Mutations in a minibinder designed against a mycobacterial nitroreductase family protein

The target was a deazaflavin-dependent nitroreductase family protein from an unclassified Mycobacterium.

Target sequence: MNADCDTGSGVDGQYVPSQSEWVRTQVADYEASGGVAGAPLKGRPVVILTSVGAKSGKVRKNPVMRIVDGDRYVAVASAGESLTNPSRYANLVAHPTVRLQDGASVPVFQAREVSGKEKRYYWTVAERFWPHFPEYRRLAGGRDIPIMVLEPIALTHAGATVGEQT

Starting binder sequence: MVTAVYLFAEVIDGEKKVIAFIELEDGSTITYVGPYSELKSFSSPQDYAKELLKKLGLDPNIDDESAIQFYNFLDDDND

All structures and binding effects reported here were predicted by computation, not measured in the laboratory.

Against the starting binder, F to L at position 8 was predicted to give a better binder. In the first strand, F8 had touched the target's M65, W130 and Y136, and L8 kept the two aromatic partners. Binder Y6 and E23 gained packing against target H132, so the smaller side chain may have let the sheet settle closer. This design became the running best.

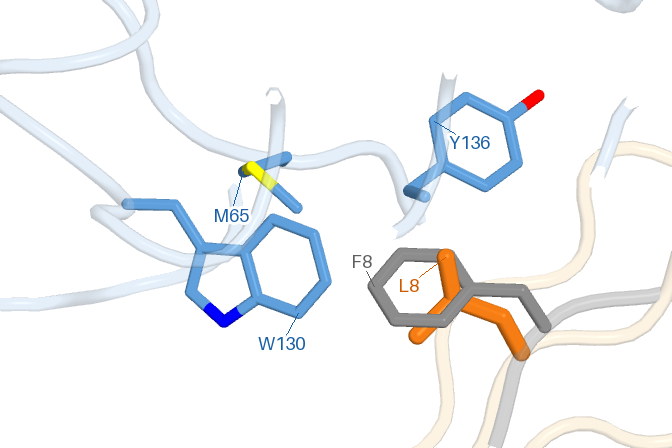
F to L at position 8 near target M65, W130 and Y136, with the old side chain gray, the new one orange and target residues blue. Only one of the repeated predictions is pictured each time, with dashes for its possible hydrogen bonds; some don't hold up in repeat predictions, and the text doesn't count them.

Our model suggested that K to E at position 16, F to H at 21 and D to S at 64 greatly hindered recognition of the target. In the second strand, F21 had lain against target W130, H132, E135, Y136 and L139, and the more polar histidine lost Y136 and L139. Positions 16 and 64 had made little or no contact, so position 21 was the likeliest cause.

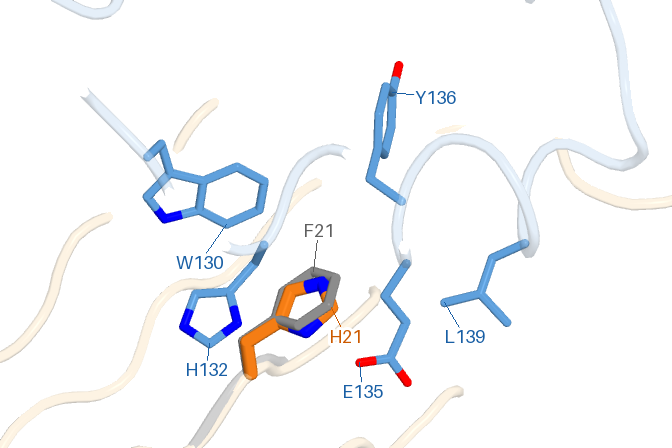
F to H at position 21, with target W130, H132, E135, Y136 and L139.

Predicted binding after Y to F at position 71, D to F at 77 and N to D at 78 was better than that of the running best. The binder moved, and F71 in the fourth strand added target V46 and V64 to its contact with M65. In the tail, F77 traded target R60 and N91 for a surface around P86 and S87. N78 had only grazed the target, whereas D78 formed a salt bridge with R60 and hydrogen bonds to the backbone of A54, K55 and S56, a good setting for a carboxylate. All three mutations were carried forward, their separate effects unresolved.

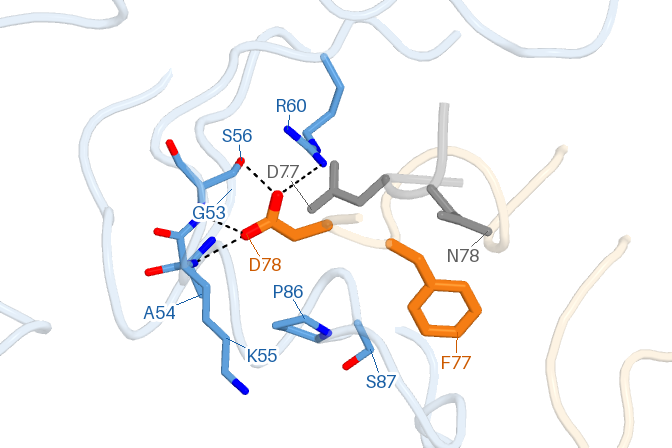
D to F at position 77 and N to D at 78, with target G53, A54, K55, S56, R60, P86 and S87.

Against the new running best, L to F at position 8 with F to V at 70 was predicted to leave a poorer binder. Valine lost the contacts of F70 with target helix residues W22 and V23, presumably for lack of reach. F8 touched the same residues as leucine, but binder Y6 lost target H132, reversing a gain from the first design.

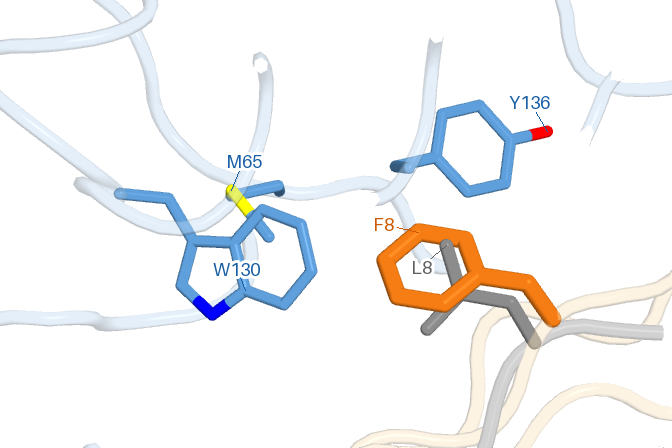
L to F at position 8, with target M65, W130 and Y136.

The model indicated that F to W at position 21 with S to H at 66 hindered recognition. The binder shifted, and the larger ring lost target E135 and L139, suggesting a poorer fit. Histidine gave up the hydrogen bond from loop residue S66 to the backbone of target K42.

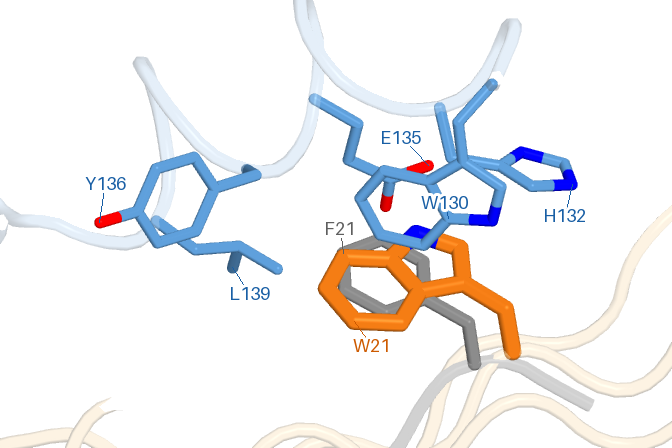
F to W at position 21, with target W130, H132, E135, Y136 and L139.

Computed binding after P to L at position 45 and A to L at 67 was worse than that of the running best. L45, in the second helix, touched target W22 as proline had, and loop position 67 stayed marginal. The added bulk may have displaced the binder, which lost contacts with target K42 and L139.

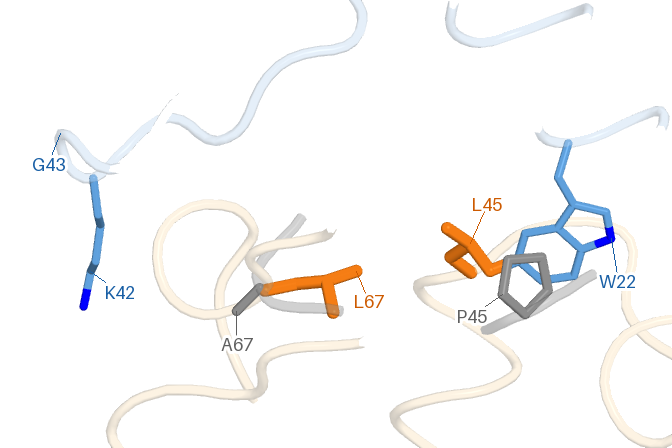
P to L at position 45 and A to L at 67, with target W22, K42 and G43.

Q to R at position 69 with F to Y at 70 was expected to yield a poorer binder than the running best. Q69 had rested against target P40, G43 and R44 and hydrogen-bonded to the R44 backbone. Arginine reached only target P45 and may have been disfavored near the positive R44. Y70 kept target W22 but lost V23.

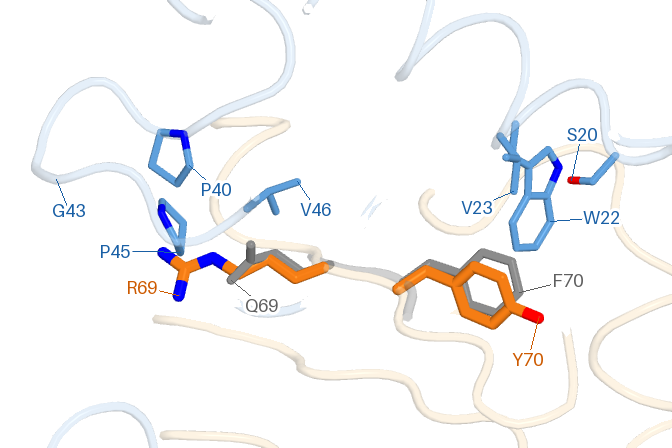
Q to R at position 69 and F to Y at 70, with target S20, W22, V23, P40, G43, P45 and V46.

Our model suggested that P to I at position 45, F to L at 70 and D to A at 78 impaired recognition. I45 still touched target W22, but L70 only brushed it. With no carboxylate, A78 lost the salt bridge and the hydrogen bonds to target residues 54 to 56, leaving a backbone bond to R60. Either loss could explain the decline.

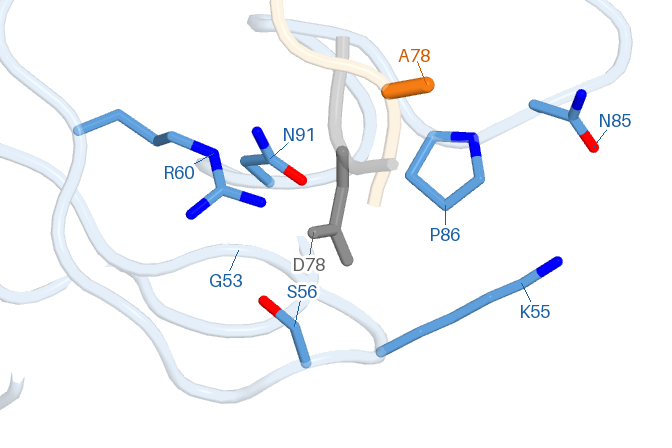
D to A at position 78, with target G53, K55, S56, R60, N85, P86 and N91.

Predicted binding after E to I at position 10, E to H at 23 and D to N at 75 fell below that of the running best. In the first strand, I10 exchanged hydrogen bonds to target S78 and Y136 for wider nonpolar contact. In the second, H23 kept target H132 but lost the salt bridge to R44. N75 in the tail moved from target S18 to S78. The new packing apparently did not offset the lost polar pairings.

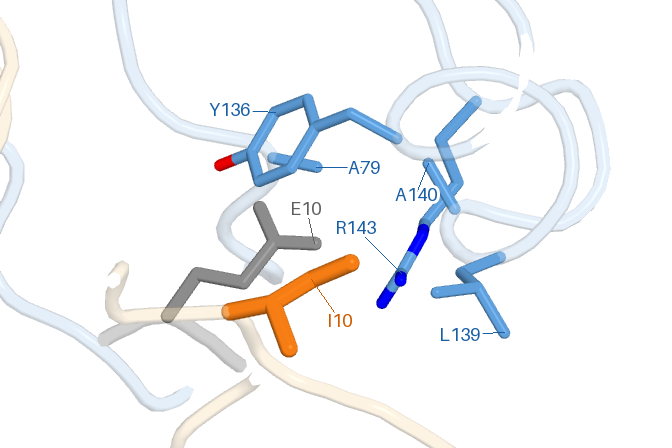
E to I at position 10, with the old binder laid onto the new pose and target A79, Y136, L139, A140 and R143.

Against the running best, V to T at position 11, S to E at 66 and F to L at 73 were predicted to leave a much poorer binder. T11 lost valine's contact with target G80, and E66 lost the bond to the K42 backbone. Loop residue F73 had spanned target S78, R88 and Y136, whereas the smaller leucine reached only Y136. Losses at separate sites may have compounded.

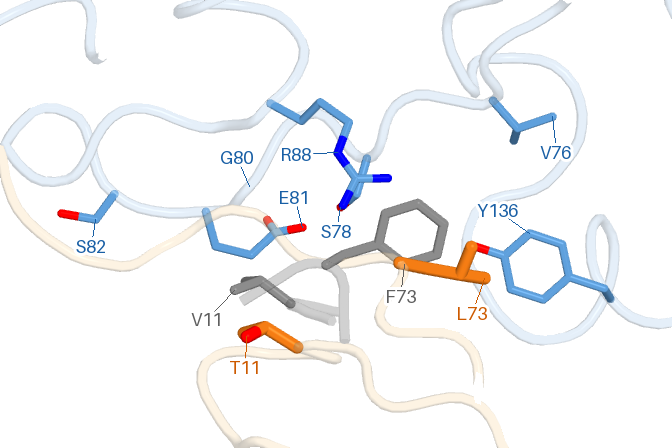
F to L at position 73 and V to T at 11, with target V76, S78, G80, E81, S82, R88 and Y136.

The model suggested that P to Q at position 45 with D to W at 76 left recognition essentially unaffected. Q45 kept target W22. In the tail, tryptophan gave up aspartate's salt bridge with target R88 but lay against L49, N62, V64 and R88, perhaps an even trade. The running best was retained.

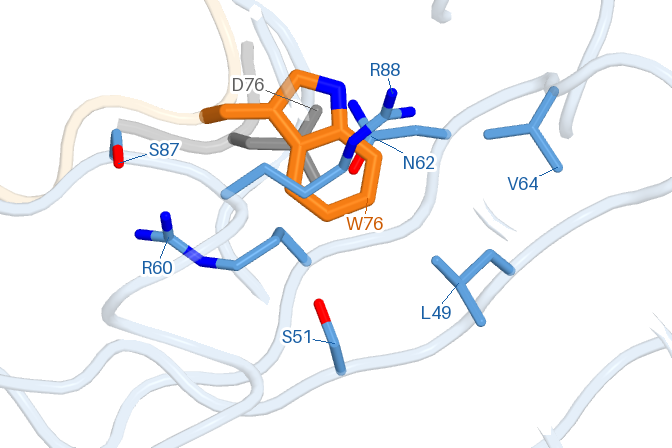
D to W at position 76, with target L49, S51, R60, N62, V64, S87 and R88.

Computed binding after F to Y at position 70, D to N at 75 and D to N at 79 was on par with that of the running best, which was kept. Y70 only grazed target W22 and N75 lost S18, while N79 gained a hydrogen bond to N62. Tolerance of Y70 and N75 here hinted that their companion mutations had driven the earlier declines.

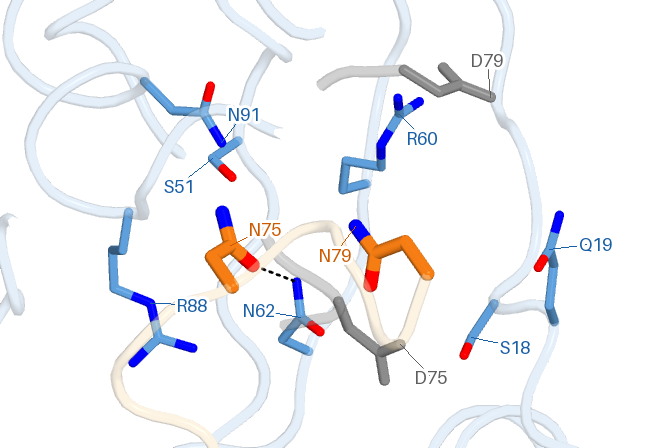
D to N at positions 75 and 79, with target S18, Q19, S51, R60, N62, R88 and N91.

Relative to the running best, T to I at position 31, Q to M at 69 and D to E at 78 were predicted to give a poorer binder. I31, in the third strand, lost target L139, and M69 left the loop around R44 for W22. E78 kept the negative charge but lost aspartate's network, suggesting that length also mattered.

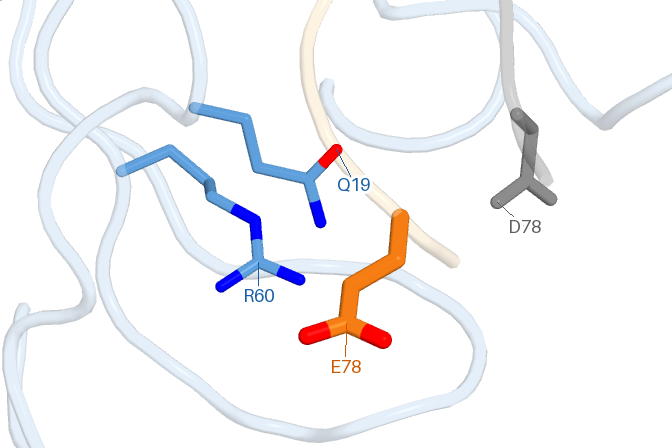
D to E at position 78, with the old binder laid onto the new pose and target Q19 and R60.

Our model suggested that F to Y at position 21, A to G at 67 and F to A at 71 severely hindered recognition. Y21 hydrogen-bonded to the backbone of target Y136 but lost L139, and glycine removed only slight contacts. A71 lost target V46, V64 and M65 altogether, and uncovering this hydrophobic patch was plausibly the main cost.

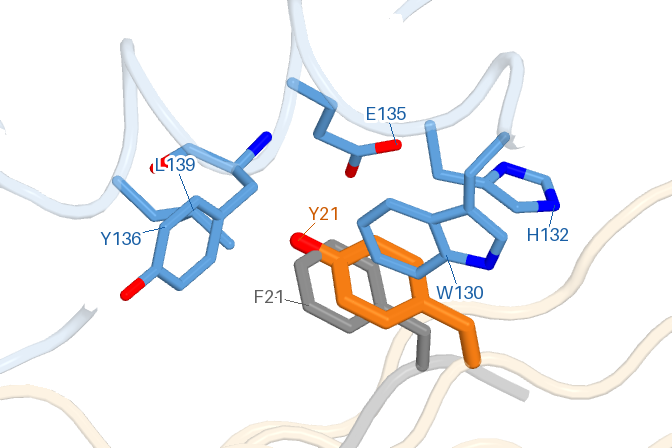
F to Y at position 21, with target W130, H132, E135, Y136 and L139.

Predicted binding after K to T at position 40, Q to H at 46 and D to V at 75 was worse than that of the running best. Position 40, in the first helix, remained peripheral. In the second helix, Q46 had touched and hydrogen-bonded to target W22, whereas histidine made no lasting contact. Valine could not replace the hydrogen bond from D75 to target S18.

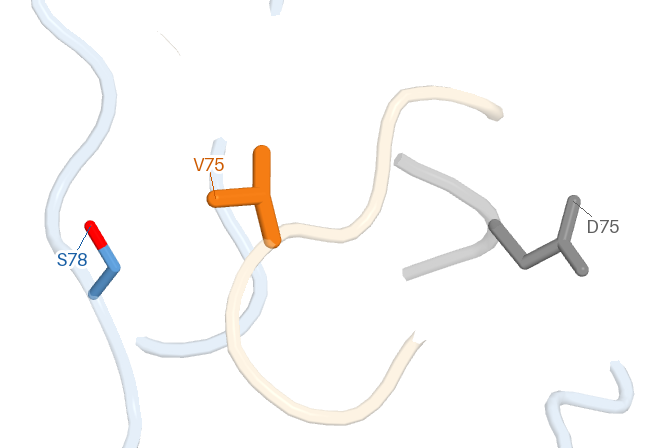
D to V at position 75, with the old binder laid onto the new pose and target S78.

Against the running best, Q to L at position 46 with S to D at 66 was predicted to give a better binder. Leucine kept nonpolar contact with target W22, suggesting that glutamine's hydrogen bond was dispensable. D66 replaced serine's bond to target K42 with a backbone-to-backbone bond to L41, which binder A4 and Y6 now also touched. Neither mutation was tested alone, and both were kept.

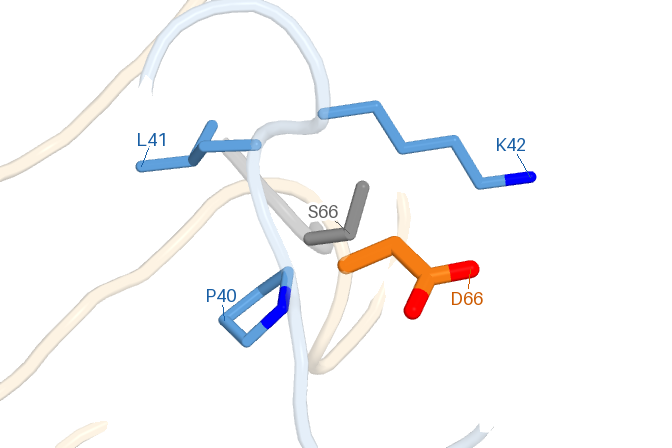
S to D at position 66, with target P40, L41 and K42.

This design was the best overall and was predicted to bind far better than the starting binder. It carried L8, L46, D66, F71, F77 and D78.

Final sequence: MVTAVYLLAEVIDGEKKVIAFIELEDGSTITYVGPYSELKSFSSPLDYAKELLKKLGLDPNIDDEDAIQFFNFLDDFDD

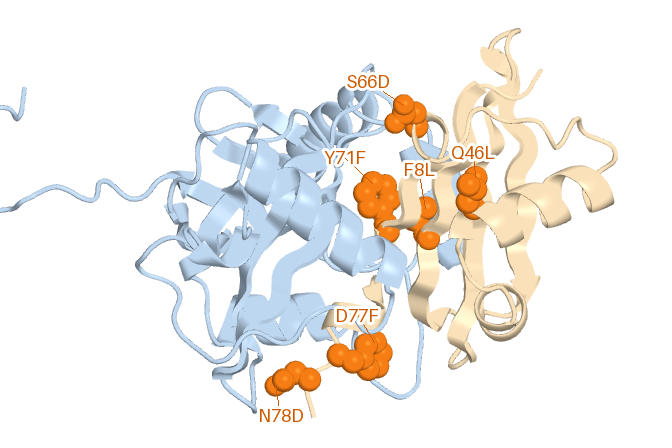
The final complex, with the target pale blue, the binder pale orange and side chains that differ from the start as orange spheres.

The predictions favored hydrophobic side chains of the right size: binder L8 and F21 on the target surface around W130 and Y136, F71 over V46, V64 and M65, F73 by S78 and R88, and F70 and L46 against W22. Among polar residues, they favored binder D78 between target R60 and the backbone of residues 54 to 56, E23 beside R44, E10 beside Y136, and glutamine at 69. Binder F77 and D66 arrived in improved designs, while positions 45, 75, 76 and 79 tolerated some change. Designs were predicted to suffer when they replaced F21, shrank the rings at 70, 71 or 73, or shortened or lengthened D78. Apart from the leucine at position 8, these preferences were inferred from mutations made in combination.